Substitutions in a minibinder against SsrA-binding protein

Target, SsrA-binding protein: MAELKNRSAYFEYAIEDKYIAGMVLLGTEIKSIRANKVSFNDSFCYFSKGELYVKSLHIAEYSHGTSSNHDPLRERKLLLTKRELRKLENKMKERGYTIVPLRMFITDKSLAKLEIGIGKGKKLHDKRDSIKEREADRELRRQFK

Starting 75-residue binder: QEEEEEGLSKEELKKLYKKKMEKFKKAYEEYRNFDEDDEEDEEKLLEKLQKYDEALAEFQEFDVSFPEYFLEELQ

Co-folded model of the target and the binder:
């Protein structure tokens, strides 16, 4: 089962809750996902008229496709229950929350699912602490070797 | 039977596409509208999820064969 992770999301955000959403995808998109041709760079989710969409999720055109290929940056509707959508929409009314994709995977039935998370952007101090921890680990390794 | 790829007119293919799409939309609406406040129905929510997944897989398999019709319905 192919799985693609948005590693930068956990660096940028303190994720509070996660949801698994379905998507309606074109066949050429599914083929490109299986070839690992997906980028999460700058991707996020937003509400429009009570529905949730993922924006800037790049799925490359399929190189061996027919003349009918997809728009790599088309926005994709996320399939969730109304209860899940209400919960997310209400949380988004609070300041500082963002909904971001965390990972994508394909099921045995060739369906793409997108795990999304809602959270707040990390403060500068939180990011500096993470960098300091990595730098300290590197210095320790240097000292012992 | 895999008669869908041959012997069907363009109009018949479009009707079949719409039938599969409506089946998916109906199953998804049932899943989407499920009220989770009744915890006794957690197994029924899973059944509705599986039903919409099956309908979506069937619809997406058809779309892989005939992608031009898929784009018309998403606009």
């Amino acid at each position: 089962m192919a799985e693609l992770k948005n590693r930068s999301a956990y660096f940028e955000y303190a994720i509070e809750d996660k949801y698994i959403a379905g998507m309606v995808l074109l066949g050429t998109e599914i083929k490109s996902i299986r070839a690992n041709k997906v980028s999460f760079n700058d991707s996020f989710c937003y509400f429009s008229k009570g529905e949730l969409y993922v924006k800037s999720l790049h799925i490359a055109e399929y190189s061996h496709g027919t003349s009918s290929n997809h728009d790599p940056l088309r926005e994709r509707k996320l399939l969730l229950t109304k209860r899940e959508l209400r919960k997310l929409e209400n949380k988004m009314k609070e300041r500082g929350y963002t909904i971001v994709p965390l990972r994508m995977f394909i099921t045995d039935k060739s369906l793409a699912k997108l795990e999304i998370g809602i959270g707040k952007g990390k403060k500068l101090h939180d990011k500096r602490d993470s960098i300091k921890e990595r730098e300290a680990d590197r210095e320790l390794r240097r000292q012992f070797k | 039977q895999e008669e869908e790829e041959e012997g069907l007119s363009k109009e018949e293919l479009k009707k079949l596409y719409k039938k599969k799409m409506e089946k998916f939309k109906k199953a998804y609406e049932e899943y989407r509208n499920f009220d989770e406040d009744d915890e006794e129905d957690e197994e029924k929510l899973l059944e509705k999820l599986q039903k919409y997944d099956e309908a979506l897989a069937e619809f997406q398999e058809f779309d892989v064969s005939f992608p031009e019709y898929f784009l018309e319905e998403l606009q």

The site comprised a hydrophobic target surface (V24, L25, L26, I30, L79, L111) bordered by lysines and arginines. The binder met it with helix 2, helix 3 and its C-terminal loop. All structures and outcomes here are predictions, unsupported by measured affinities.

Candidate 1 was Y31Q/Q60L. In helix 2, Y31 had rested on target T81; in helix 3, Q60 had contacted target I30 and hydrogen-bonded to the L25 backbone. The predicted effect was strongly negative, with no reliable binding mode. Losing either the ring or the hydrogen-bonding amide could have been responsible.

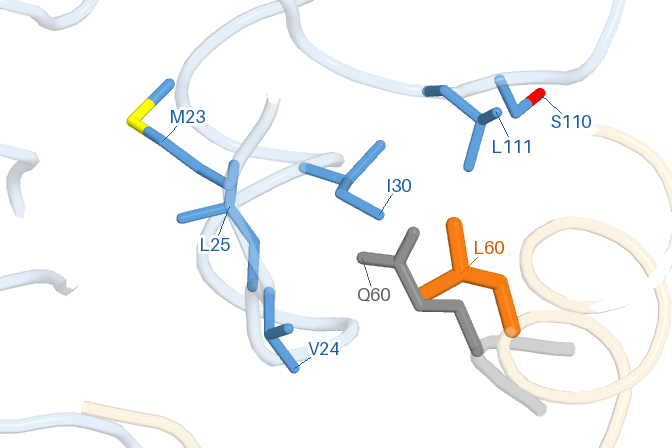
Q60L overlaid on the earlier pose near target L25, I30 and L111, with the old side chain gray, the new orange and target residues blue. Dashes in these pictures mark polar contacts in a single prediction; the text goes by what most predictions agree on, which may be fewer bonds.

Candidate 2 carried D35E/D63I. Loop residue D35 had lacked a steady partner, and D63 in helix 3 had grazed target L25, L26 and G27. The pair was computed to be favorable and became the incumbent. E35 formed a salt bridge with target R86, I63 packed against target L26, G27 and I30, and binder E36 gained a salt bridge to R83. Longer reach at 35 and a hydrocarbon replacing a charge at 63 may both have helped.

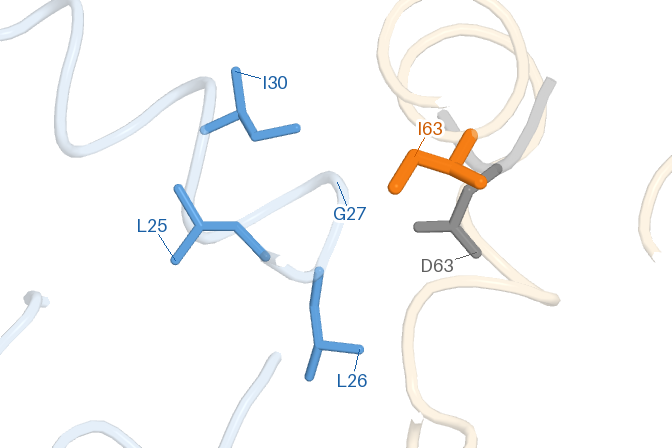
D63I beside target L25, L26, G27 and I30.

Candidate 3 combined Q50E/D53Q/F70T. In helix 3, Q50 had made no lasting contact, while D53 had lain on target L111 and paired with K113; loop residue F70 had by now only brushed target L26 and G27. The result was computed to be highly unfavorable, and no dependable pose emerged. Losing the salt bridge was one possible cause among several.

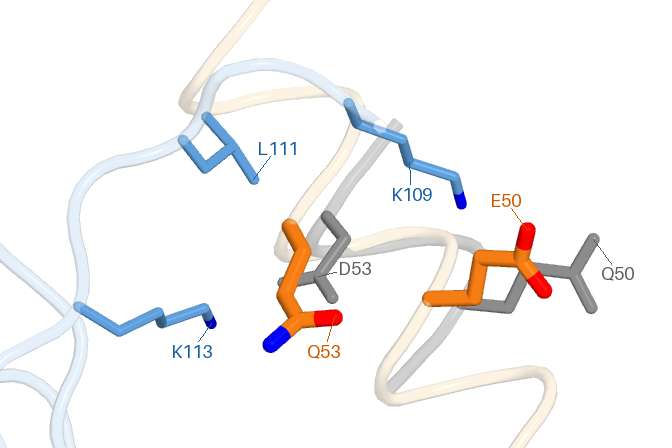
D53Q and Q50E on the earlier pose, with target K109, L111 and K113.

Candidate 4 was Y28H/F70G/L74I. Y28 in helix 2 had packed against target L79 and hydrogen-bonded to the L80 backbone; in the terminal loop, F70 had skimmed target L26 and G27, and L74 had rested on L26. The predicted effect was large and negative. All three replacements made only marginal contact, and binder L71 shifted from target S68 and N69 to V24. Histidine was probably too short to replace tyrosine, although the loop changes may also have contributed.

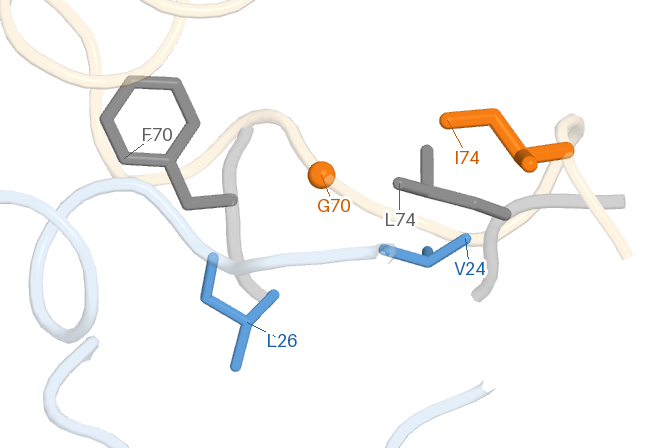
L74I and F70G near target V24 and L26, with the old binder overlaid on the new pose.

Candidate 5 introduced E36P/L45F/D53N. Loop residue E36 had paired with target R83, L45 in helix 3 had lacked a steady contact, and D53 had engaged target L111 and K113. The predicted effect was positive, making this the incumbent. F45 reached target T81, N53 stayed on L111 and hydrogen-bonded to K113, and P36 scarcely met R83. The added aromatic packing, or a stiffer loop, may have outweighed the lost salt bridges.

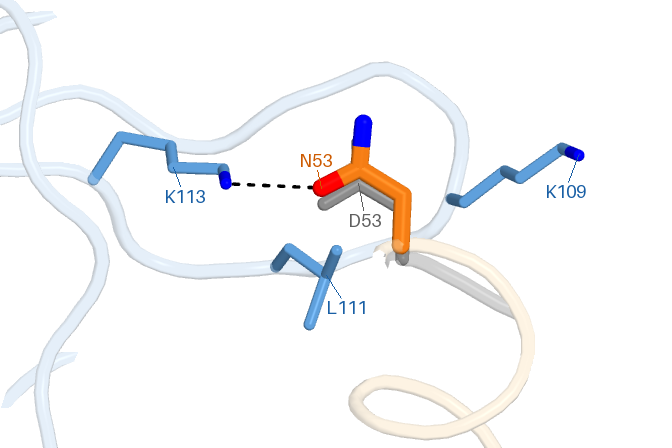
D53N with target K109, L111 and K113.

In candidate 6, E40K/L74N, helix 3 residue E40 had lacked a target partner and L74 had only grazed target V24. The pair was computed to be about neutral and was not retained. Neither replacement made steady contact, consistent with peripheral positions.

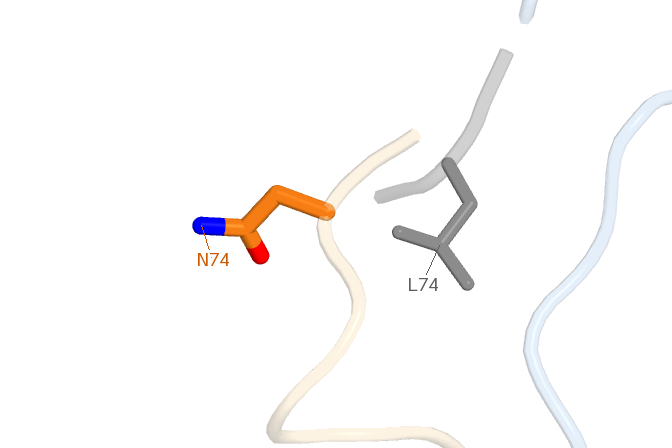
L74N, with the old binder overlaid on the new pose and no target residue close enough to draw.

Candidate 7 comprised Y31G/F45Y/E73A. Y31 and F45 had both rested on target T81, and loop residue E73 had packed and formed a salt bridge with target R74. The predicted effect was sharply negative, leaving the placement uncertain. Disturbing both rings at T81 while removing a charge pair offered a plausible explanation.

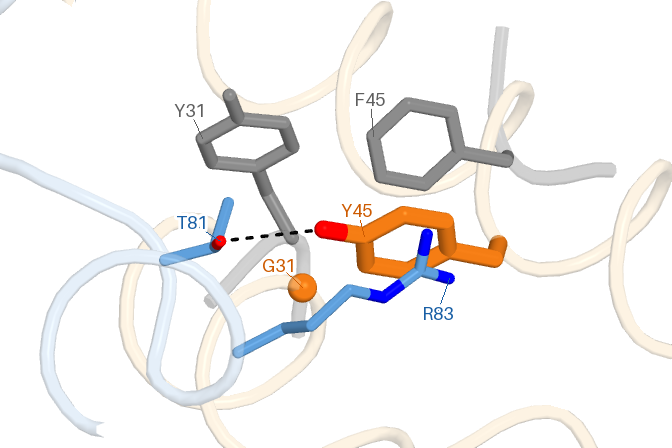
F45Y and Y31G near target T81 and R83.

Candidate 8 altered the terminal loop with F70K/L71I. F70 had lightly touched target L26, and L71 had leaned on target S68. Little change was predicted, and the incumbent stood. K70 grazed target L26 and S68, I71 settled on V24 and L26, and binder P67 left G27. The loop apparently could exchange contacts at little cost.

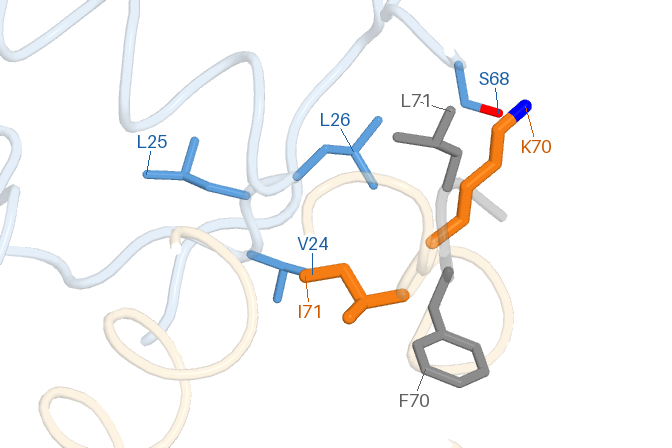
L71I and F70K near target V24, L26 and S68, with the old binder overlaid on the new pose.

Candidate 9 was E68D/L71I. Loop residue E68 had skirted target T66, S67 and S68, with L71 against S68. The computed outcome was essentially level, so neither substitution was kept. I71 remained on target S68, and D68 hydrogen-bonded to T66, a bond perhaps too exposed to add much.

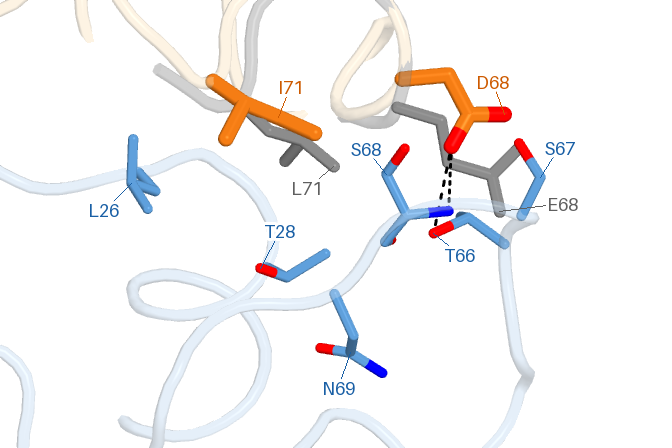
E68D and L71I beside target T66, S67 and S68.

Candidate 10 carried Y28V/R32L/E35Y. Y28 had engaged target L79 and L80, and E35 target R86. R32 in helix 2 had formed a salt bridge with target E51, packed on T81 and shared a backbone hydrogen bond with K82. The set was computed to be very unfavorable and yielded no credible pose, possibly because the replacements could not sustain the salt bridges or the tyrosine's hydrogen bond.

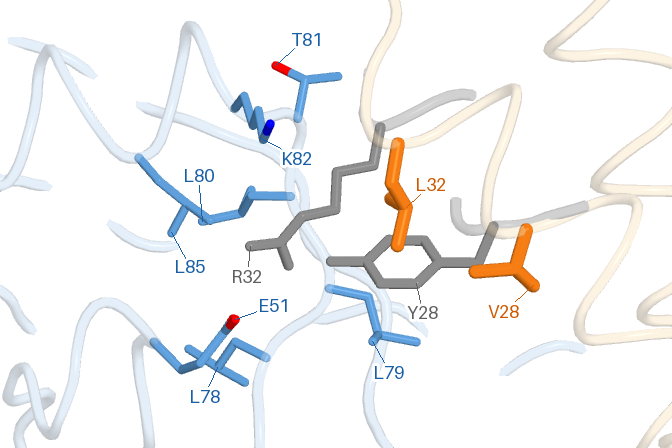
R32L and Y28V on the earlier pose, with target E51, L79, L80, T81 and K82.

Candidate 11 was E61R/V64R/L74F. In helix 3, E61 had paired with target R34 and V64 had contacted target I30 and K31; L74 had grazed target V24. The predicted effect was negative. R61 found no partner, R64 kept target I30 and hydrogen-bonded to the S110 backbone, F74 packed against V24 and L26, and binder I63 lost G27. Placing arginines near target K31 and R34 probably cost more than the new contacts returned.

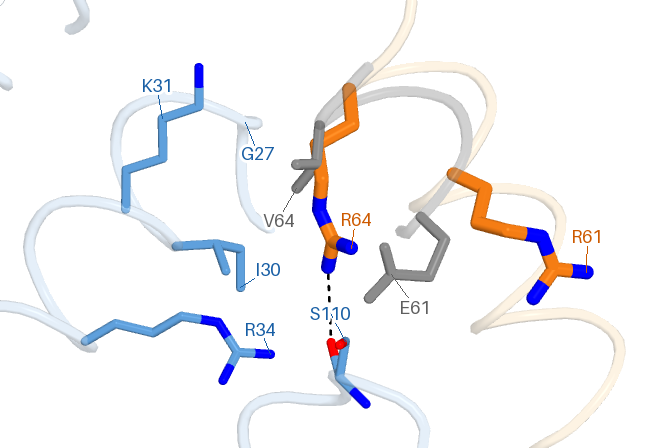
V64R and E61R near target I30, K31, R34 and S110.

Candidate 12 combined F24V/N53L/P67G. F24 in helix 2 had rested on target L79, N53 on target L111 with a hydrogen bond to K113, and loop residue P67 on target G27. These substitutions were computed to be markedly unfavorable, and the binder could not be placed reliably. Reduced bulk, a missing hydrogen bond or a looser loop could each have mattered.

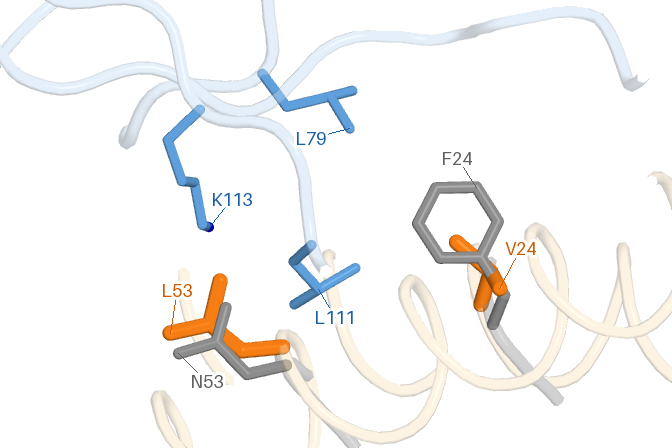
N53L and F24V on the earlier pose, with target L79, L111 and K113.

Candidate 13 comprised F24W/R32K/Q60L. F24 had contacted target L79, R32 target E51, T81 and K82, and Q60 target I30 and L111. A large negative effect was predicted, without a trustworthy pose. Aromatic character at 24 and charge at 32 were preserved, so shape may have mattered, but Q60L, shared with candidate 1, was also suspect.

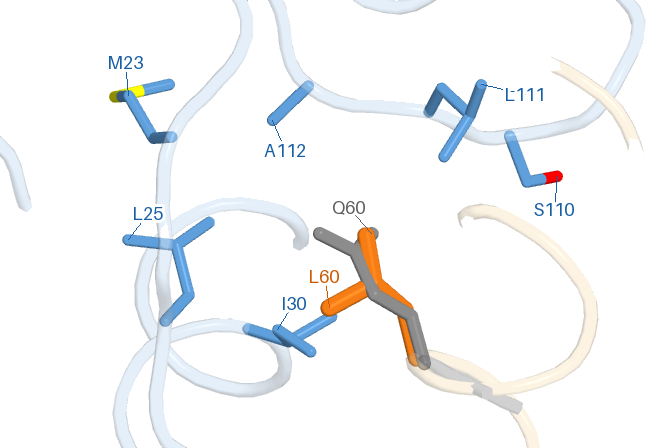
Q60L on the earlier pose, with target L25, I30 and L111.

Candidate 14 was Q50K/N53E/L71E. Q50 had lacked a steady contact, N53 had engaged target L111 and K113, and L71 had rested on target S68. The predicted effect was negligible, and the incumbent remained. E53 kept target L111 and restored the K113 salt bridge, while K50 and E71 only brushed target K109 and L26, respectively. A charged or neutral partner for K113 thus seemed workable.

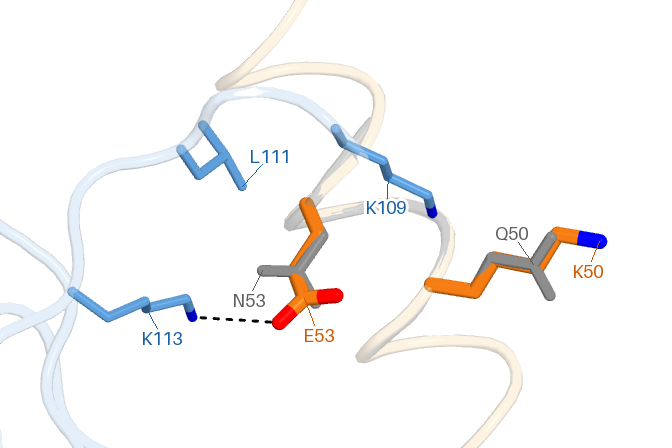
N53E and Q50K with target K109, L111 and K113.

Candidate 15 introduced E43K/P67L/E68N. E43 in helix 3 had made no lasting contact, P67 had sat against target G27, and E68 had skimmed target T66 to S68. The combination was computed to be strongly unfavorable, with no well-defined pose. Proline may have shaped the loop, and losing acids may have weakened attraction to this basic target.

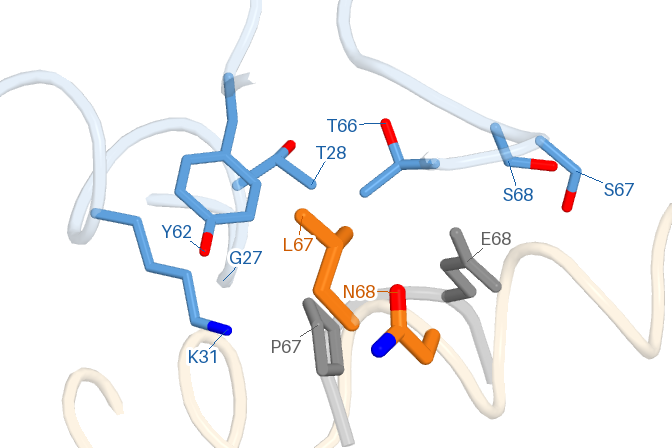
E68N and P67L on the earlier pose, near target G27, T66, S67 and S68.

Candidate 16 carried Y31F/E35L/Q60T. Y31 had contacted target T81, E35 target R86, and Q60 target I30 and L111. The predicted effect was heavily negative, and no convincing complex resulted. The ring at 31 survived, but its hydroxyl, the acid at 35 and the reach of Q60 were lost together, obscuring the cause.

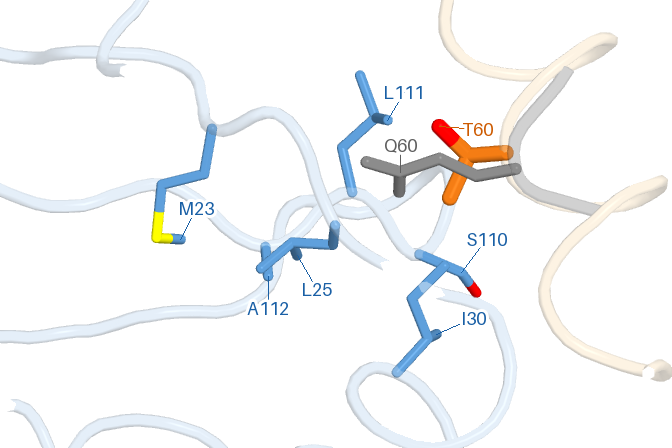
Q60T on the earlier pose, with target L25, I30 and L111.

The best design was candidate 5, carrying D35E/E36P/L45F/D53N/D63I. It was computed to be far more favorable than the start, with a confidently modelled interface.

Final binder: QEEEEEGLSKEELKKLYKKKMEKFKKAYEEYRNFEPDDEEDEEKFLEKLQKYNEALAEFQEFIVSFPEYFLEELQ

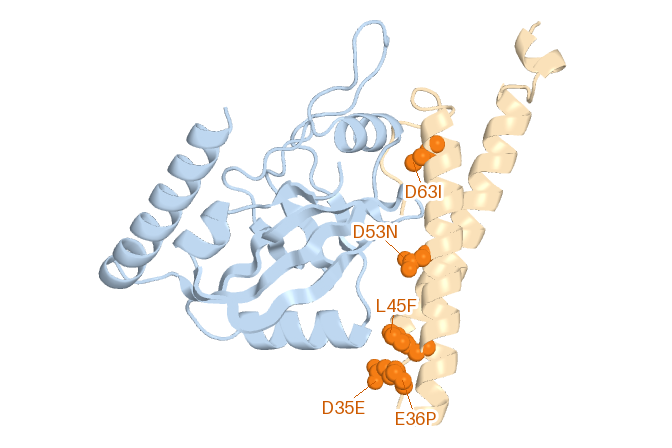
The final complex, with target pale blue, binder pale orange and side chains differing from the start as orange spheres.

Since no substitution was tested alone, these preferences are inferences. The predictions favored aromatic binder residues on target L79 (F24, Y28, Y52) and T81 (Y31, F45), with Y28 also bonding to the L80 backbone. On target L26, G27, I30 and L111, they favored nonpolar L56, I63, V64 and P67, alongside glutamine at 60. Around this core they favored complementary charges: binder R32 for target E51, and binder E35, E54, E61 and E73 for target R86, K109, R34 and R74, respectively. Binder position 53 accommodated aspartate, asparagine or glutamate beside target K113, although glutamine and leucine appeared only in unfavorable combinations. Binder positions 40, 50, 68, 70, 71 and 74 tolerated some variation. The predictions argued against adding positive charge near target K31 and R34, and against replacing binder F24, Y28, Y31, R32, Q60 or P67, even with similar side chains.